# Designing a minibinder for a YbaK/EbsC family protein

The target is a YbaK/EbsC family protein from Collinsella tanakaei.

Target sequence: MPYPDCDAKNLFVRDDEKRAYYLITLMGDRRVDLKEFRRRCGTRPLSLASAGDLGFIMGLESGSVTPLGLLSDEERKAAFSLDADFADDIIGAHSNDNTATVWMQAADLVRVIENHGNEARVIEL

Starting binder sequence: HLVRRTMTFRIEIKNDPETGEPGKVNLVLPLPKDVLGITVTGRRESEEMTIVDLTITYLEEEDDDN

Structure prediction before any mutation:
């Protein structure tokens, strides 16, 4: 099975009212522009979510953010945003305990997250 | 009307370096409601990794809003 050459970068961000949370996945060599993300998605001002937010919402530690962590978000507080540059590729995501990596079509990752009940979208960044 | 679809997942599992066997993996994937089958479609082993391919076949309503 072929794998893409680029690494994925995963960012977990929150708004200034701690009401909306976003997990953003993009190609690893790209710089995320939170001002552009805010403009495109119509969000309030954003900042990186804290280690406490990661633990509380997804049971993850800082530095181990994975889109599969959204499957532990029982309140469906976080939205998933996938960079459109990934949308036609195979993506790899590690398990929450980092014992395995799961490779799937990026569209299927979006579908799995939607099946859990979180908002999921493909966006141009 | 319903259409048949598949999802394929490749799971790469780290082997225990002392025993050479894959560790236990707990992986929860929410599936569509109308699953027809889950099949292991591939398995490969090396000294460091065990790779399992899963294929899930399911029915999905056509994407219509009318």
């Amino acid at each position: 099975m072929p794998y893409p050459d680029c690494d994925a970068k995963n960012l977990f961000v929150r708004d200034d009212e701690k009401r909306a949370y976003y997990l953003i996945t993009l190609m690893g060599d790209r710089r995320v522009d939170l001002k552009e993300f805010r403009r495109r998605c119509g969000t309030r001002p954003l900042s990186l979510a804290s280690a406490g937010d990661l633990g509380f919402i997804m049971g993850l530690e800082s530095g181990s953010v994975t889109p599969l962590g959204l499957l532990s978000d029982e309140e469906r507080k976080a939205a998933f945003s996938l960079d459109a540059d990934f949308a036609d590729d195979i993506i790899g995501a590690h398990s929450n305990d980092n014992t395995a990596t799961v490779w799937m079509q990026a569209a299927d990752l979006v579908r799995v997250i939607e099946n859990h009940g979180n908002e999921a979208r493909v966006i141009e960044l | 009307h319903l259409v048949r679809r598949t999802m394929t997942f490749r799971i790469e599992i780290k082997n225990d370096p002392e025993t050479g066997e894959p560790g236990k993996v707990n992986l929860v994937l929410p599936l569509p409601k109308d699953v027809l089958g889950i099949t292991v479609t591939g398995r490969r082993e090396s000294e460091e990794m065990t790779i399992v391919d899963l294929t899930i076949t399911y029915l999905e309503e056509e994407d219509d809003d009318n």

Every structure and binding effect described here is computed, not measured.

## 1. Val28→Pro

The binder's loop residue Val28 only grazes target Leu71. What does proline do here?

Prediction: Computed affinity rises, and this variant becomes the parent, the design on which further substitutions are made. Pro28 also grazes Leu71, but its neighbors shift: among other changes, binder Leu27 reaches target Ser95, and binder Pro30 meets target Leu68 and Met104. Proline may help by stiffening the loop.

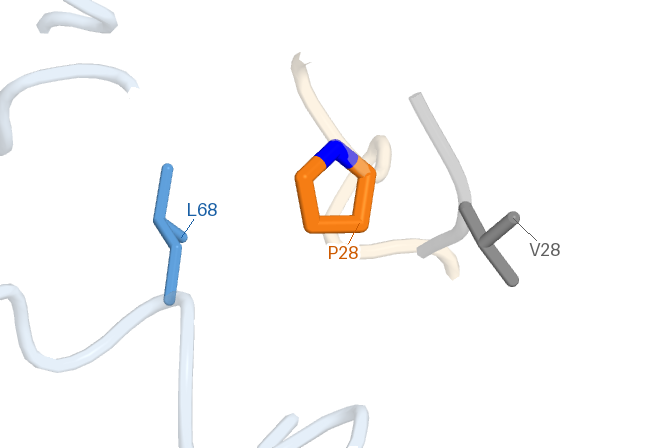
Val28→Pro near target Leu68, with the old side chain gray, the new one orange and the target blue. Dashes in these pictures mark polar contacts in a single prediction; only those that persist from model to model count as bonds in the text.

## 2. Glu48→Gly

Binder Glu48 sits in a loop with no lasting target contact. Does removing its side chain matter?

Prediction: Expected affinity is about the same, and the parent stays. Gly48 makes no stable contact either.

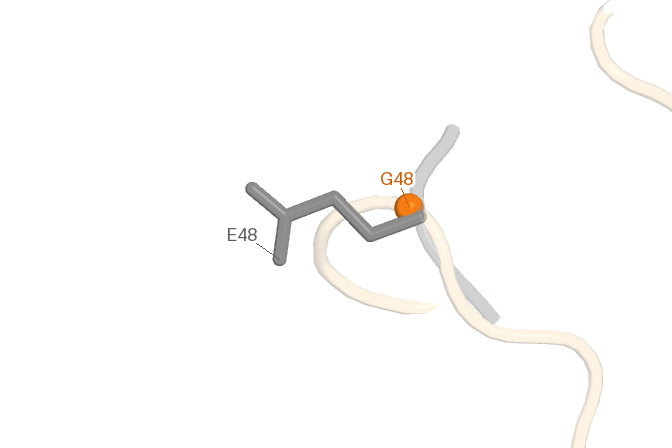
Glu48→Gly, with no target residue close enough to draw.

## 3. Lys33→Glu

The binder's loop residue Lys33 rests against target Asn115. What follows from reversing its charge?

Prediction: Modelled affinity holds level, so Lys33 remains. Glu33 leaves Asn115, suggesting that this contact is dispensable or offset by shifts elsewhere.

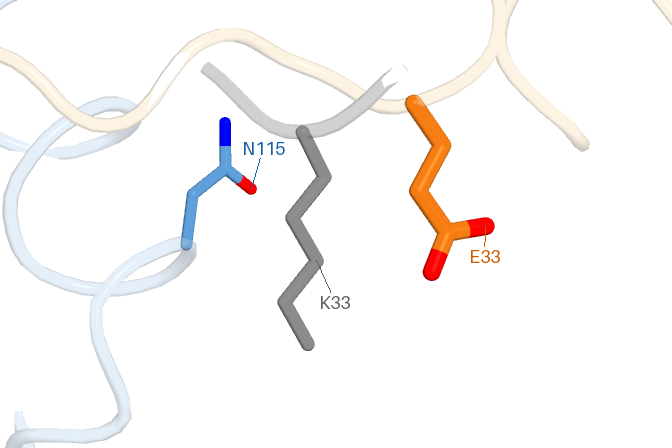
Lys33→Glu beside target Asn115.

## 4. Leu27→Ile

Leu27, in a binder loop, lies against target Ser95 and Val102. How does its isomer fare?

Prediction: The variant matches the parent in silico and is not kept. Ile27 retains target Val102 and trades Ser95 for Ala100, so either aliphatic shape seems to fit.

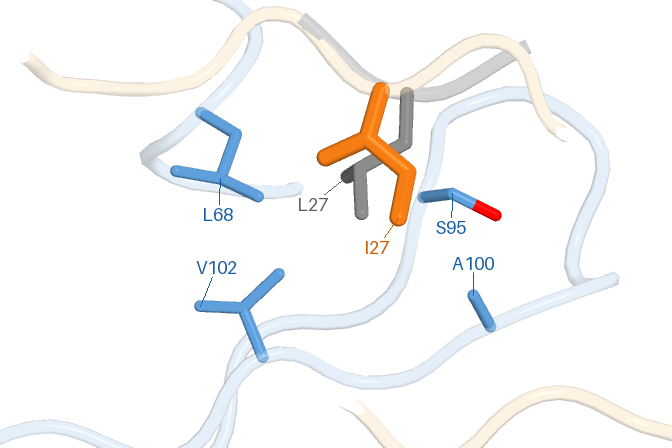
Leu27→Ile with target Leu68, Ser95, Ala100 and Val102.

## 5. Met7→Tyr

On the binder's first strand, Met7 contacts target Asp108 and Val112, both helical. What happens with tyrosine?

Prediction: The substitution is expected to reduce affinity and is dropped. Tyr7 keeps both contacts, adds target Arg111 and hydrogen-bonds to target Asn115. However, binder Glu60 loses its salt bridge to Arg111, and binder Pro30 changes partners. The rigid ring may displace neighbors that flexible methionine accommodates.

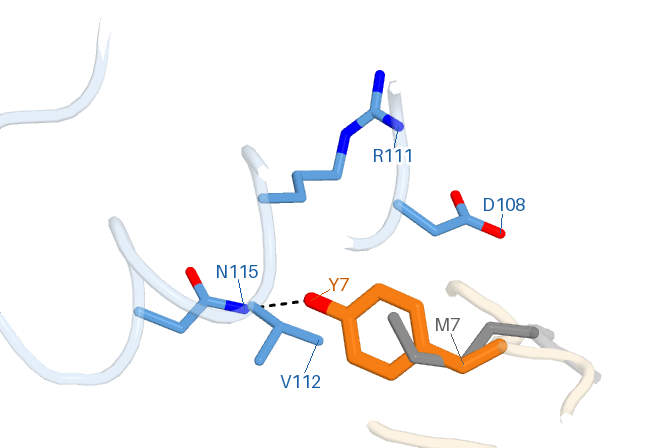
Met7→Tyr with target Asp108, Arg111, Val112 and Asn115.

## 6. Thr8→Tyr and Asn26→Lys

Binder Thr8, on the first strand, skims target Trp103, Met104 and Asp108, while binder Asn26, in a loop, skims target Ser95, Asn96 and Asp97. Do larger side chains make a difference?

Prediction: Computed affinity is essentially unchanged, and neither is retained. Tyr8 brushes the same residues and Lys26 only Asp97, so both remain peripheral.

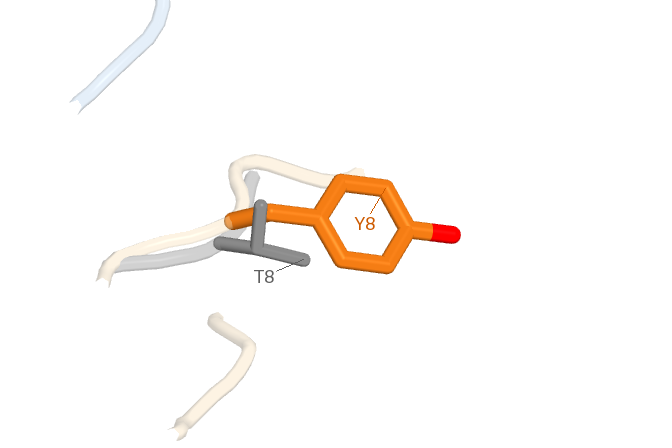
Thr8→Tyr, with no target residue within drawing range.

## 7. Glu12→Asp

Glu12, on the binder's first strand, pairs its backbone with target Thr101, and both leans on and hydrogen-bonds to target Trp103. What does shortening it do?

Prediction: The variant ties with the parent in silico, and Glu12 stays. Asp12 no longer leans on Trp103 but keeps the hydrogen bonds, which may be what matters more.

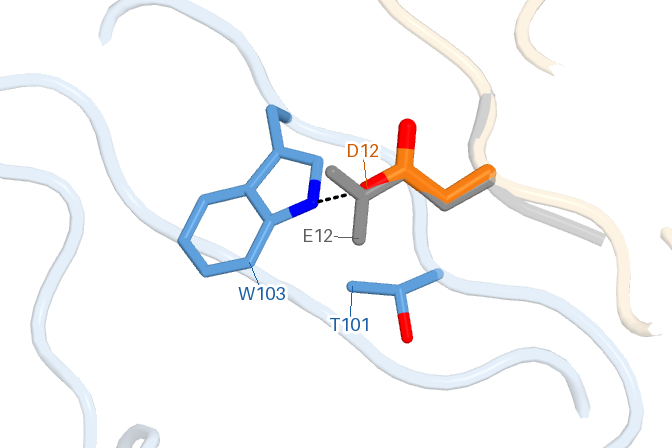
Glu12→Asp with target Thr101 and Trp103.

## 8. Lys24→Asn

The binder's loop residue Lys24 lightly brushes target Asp97 and Thr99. How does a shorter, neutral residue compare?

Prediction: Expected affinity is similar, leaving the parent in place. Asn24 has no persistent contact, and binder Val25 slips off target Ala100 at no evident cost.

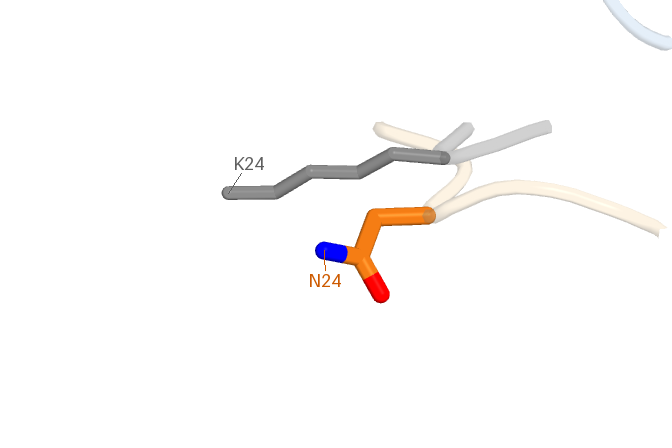
Lys24→Asn, with no target residue near enough to show.

## 9. Arg10→Phe and Gly23→Leu

Arg10, on the binder's first strand, contacts target Met1, Tyr3 and Trp103 and pairs with the Trp103 backbone. Binder Gly23, in a loop, has no stable contact. What do hydrophobic replacements bring?

Prediction: The pair outperforms the parent in silico and is carried forward. Phe10 loses Met1 but keeps the rest, and Leu23 settles against target Thr99. Phenylalanine plausibly suits its aromatic neighbors while leucine buries extra surface, though their contributions cannot be separated.

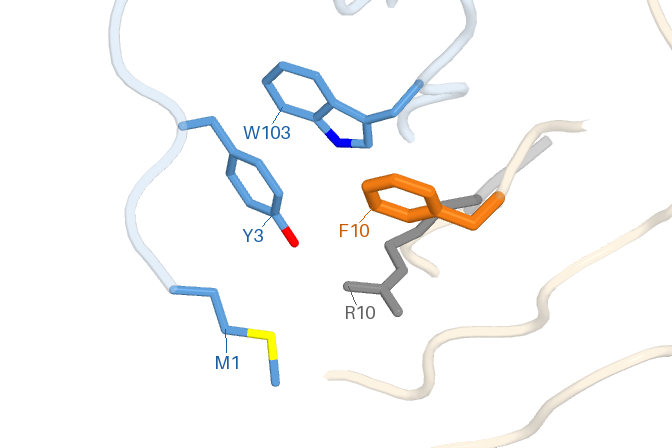
Arg10→Phe with target Met1, Tyr3 and Trp103.

## 10. Phe10→Tyr and Ile11→Leu

Binder Phe10 lies against target Tyr3 and Trp103, and its strand neighbor Ile11 grazes target Ala100, Thr101 and Val102. Do conservative substitutions register?

Prediction: Modelled affinity stays level, and the parent stands. Tyr10 keeps Trp103 and the backbone pairing while exchanging target Tyr3 for Met1, and Leu11 grazes the same residues. Either ring appears acceptable at position 10.

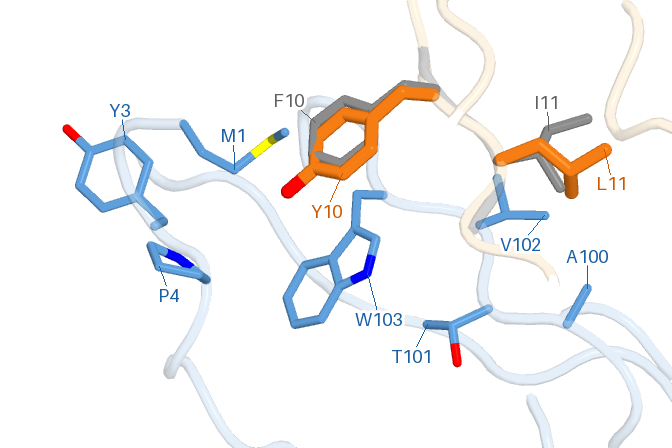
Phe10→Tyr and Ile11→Leu among target residues including Met1, Tyr3, Val102 and Trp103.

## 11. Lys33→Arg and Tyr58→Ile

Binder Lys33 touches target Asn115 from its loop. Tyr58, on the binder's third strand, lies along target Arg111 and hydrogen-bonds to it. What if both change?

Prediction: Computed affinity falls, and both are discarded. Arg33 has no lasting contact, and Ile58 leaves Arg111 and merely skims Asn115. Since variant 3 gives up the Lys33 contact harmlessly, losing tyrosine's ring and hydroxyl is the likelier cause, though it is not tested alone.

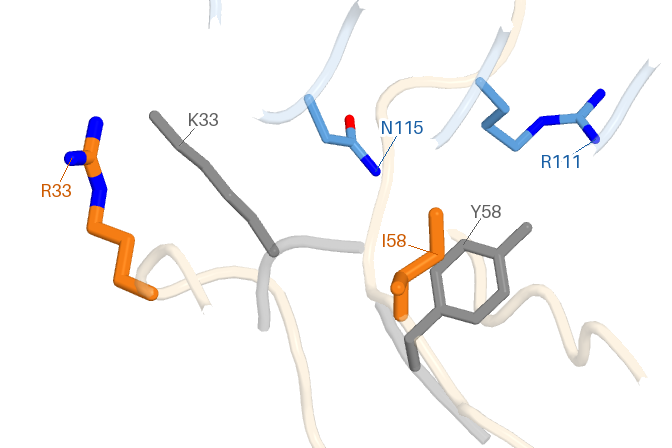
Tyr58→Ile and Lys33→Arg with target Arg111 and Asn115.

## 12. Glu12→Leu and Pro30→Trp

Binder Glu12 hydrogen-bonds to target Thr101 and Trp103, and the binder's loop residue Pro30 nestles among target Leu68, Val102, Met104 and Val112. How do leucine and tryptophan fare?

Prediction: This variant underperforms in silico and is set aside. Leu12 keeps the backbone pairing but loses the Trp103 bond. Trp30 rests only on target Leu71, and binder Lys33 leaves target Asn115. Tryptophan may be too large for this hydrophobic patch, but either substitution could be responsible.

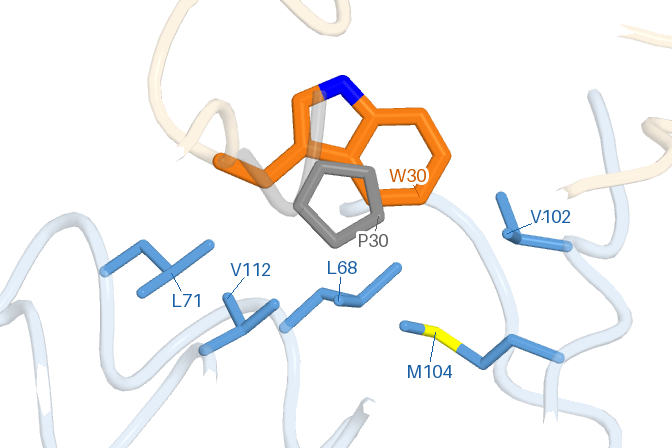
Pro30→Trp with target Leu68, Leu71, Val102, Met104 and Val112.

## 13. Glu60→Arg

On the binder's third strand, Glu60 rests against target Arg111 and forms a salt bridge with it. What does charge reversal do?

Prediction: It is expected to enhance affinity, and Arg60 joins the parent. Arg60 still lies against Arg111, bringing like charges together, while binder Pro28 closes on target Leu71. Arginines can stack, but these contacts do not clearly explain the gain.

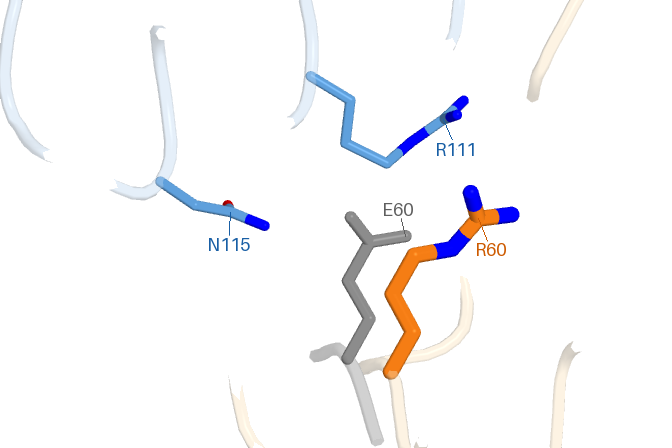
Glu60→Arg with target Arg111 and Asn115.

## 14. Glu12→Tyr and Lys14→Ala

Binder Glu12 hydrogen-bonds to target Thr101 and Trp103. Further along the strand, Lys14 lies against target Thr99, pairs with its backbone and hydrogen-bonds to the backbone of target Asn98. What follows from replacing both?

Prediction: Modelled affinity falls sharply, and the parent is retained. The binder cannot be placed reliably, so its new contacts are unknown. These polar side chains may help hold the strand in register.

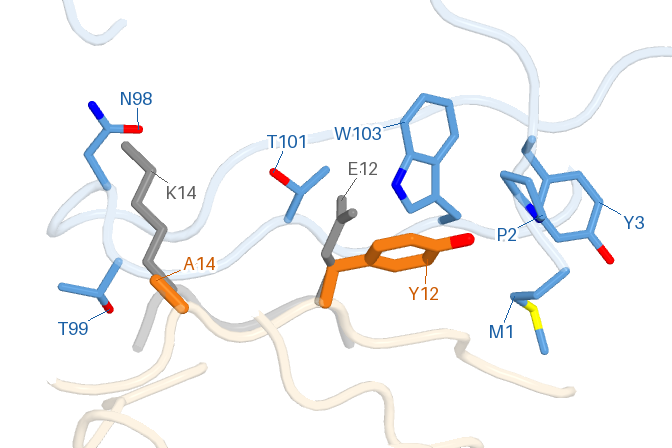
Glu12→Tyr and Lys14→Ala with target residues including Asn98, Thr99, Thr101 and Trp103.

## 15. Asp65→Val

Asp65, in the binder's tail, makes no sustained target contact. Does a hydrophobic residue change anything?

Prediction: The variant performs like the parent in silico and is not adopted. Val65 likewise finds no regular partner.

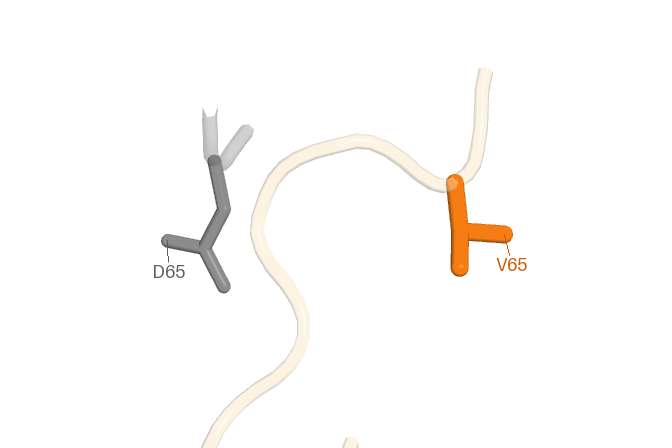
Asp65→Val, with the old binder overlaid on the new pose and no target residue close enough to draw.

## 16. Arg60→Tyr

Binder Arg60 sits against the similarly charged target Arg111. How does a neutral ring compare?

Prediction: Expected affinity is about equal, so Arg60 stays. Tyr60 has no stable target contact, which suggests that variant 13 owes more to removing glutamate than to adding arginine.

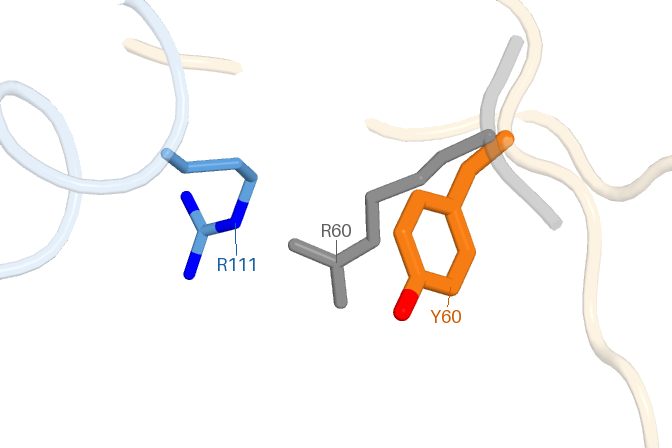
Arg60→Tyr beside target Arg111.

## 17. Thr8→Lys and Gly42→Ala

Binder Thr8 now grazes only target Met104, and Gly42, on the binder's second strand, has no lasting contact. What do these substitutions do together?

Prediction: Computed affinity rises, and both enter the parent. Lys8 skims target Trp103, Met104, Gln105 and Asp108, while Ala42 stays off the interface. Among other shifts, binder Phe9 gains target Val112. Lysine may complement the charge of Asp108, and alanine may steady its strand, but neither effect is isolated.

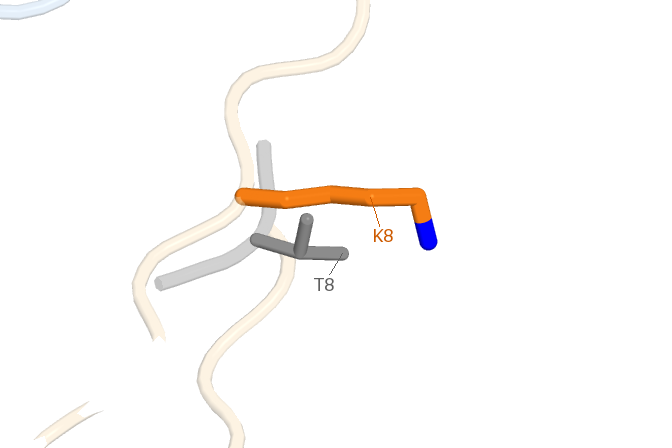
Thr8→Lys, with no target residue near enough to draw.

## 18. Phe9→Gln and Glu12→Leu

On the binder's first strand, Phe9 covers target Val102, Met104 and Val112, while Glu12 hydrogen-bonds to target Thr101 and Trp103. What if the first turns polar and the second hydrophobic?

Prediction: The pair is expected to reduce affinity greatly and is rejected. Gln9 loses Val112, and Leu12 keeps only its backbone pairing with Thr101. Placing an amide on a hydrophobic patch is probably costly, and the lost Trp103 interaction may contribute too.

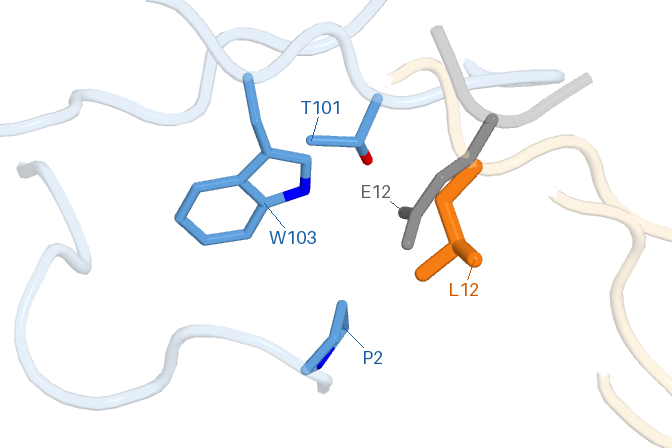
Glu12→Leu with target Pro2, Thr101 and Trp103.

## What this target wants from a binder

The best design is variant 17, which far outperforms the start in silico and has a confidently modelled interface. It carries Thr8→Lys, Arg10→Phe, Gly23→Leu, Val28→Pro, Gly42→Ala and Glu60→Arg.

Final binder sequence: HLVRRTMKFFIEIKNDPETGEPLKVNLPLPLPKDVLGITVTARRESEEMTIVDLTITYLREEDDDN

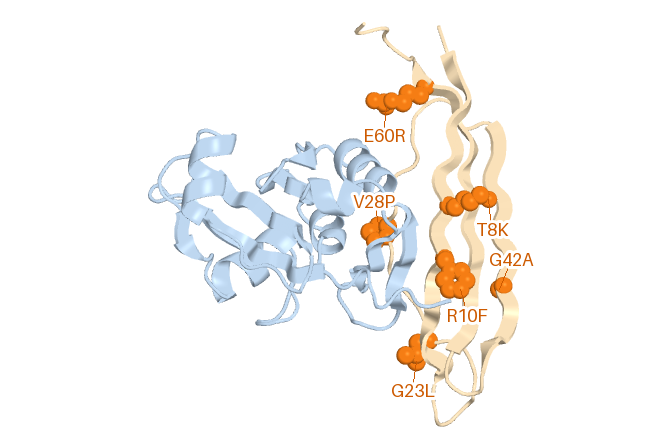
The final complex, with the target pale blue, the binder pale orange and side chains that differ from the start as orange spheres.

The predictions favor a binder strand whose positions 10, 12 and 14 pair with the backbones of target Trp103, Thr101 and Thr99. Along it, they favor Phe9 on the hydrophobic patch of target Val102, Met104 and Val112, an aromatic ring at 10, glutamate or aspartate at 12 to hydrogen-bond with Trp103, and Lys14 beside target Asn98.

In the binder's loop, they favor Leu23 against target Thr99, an aliphatic residue at 27, proline at 28 and compact Pro30 against target Val112. Near target Arg111, they favor binder Tyr58, and arginine or tyrosine over glutamate at 60. Binder Lys8 and Ala42 are favored as a pair.

They disfavor tyrosine at binder position 7 and, on the less certain evidence of paired substitutions, a polar residue at 9, a bulky ring at 30, and loss of the hydrogen-bonding side chains at 12, 14 and 58. Neither extra contacts nor a salt bridge guarantees higher predicted affinity.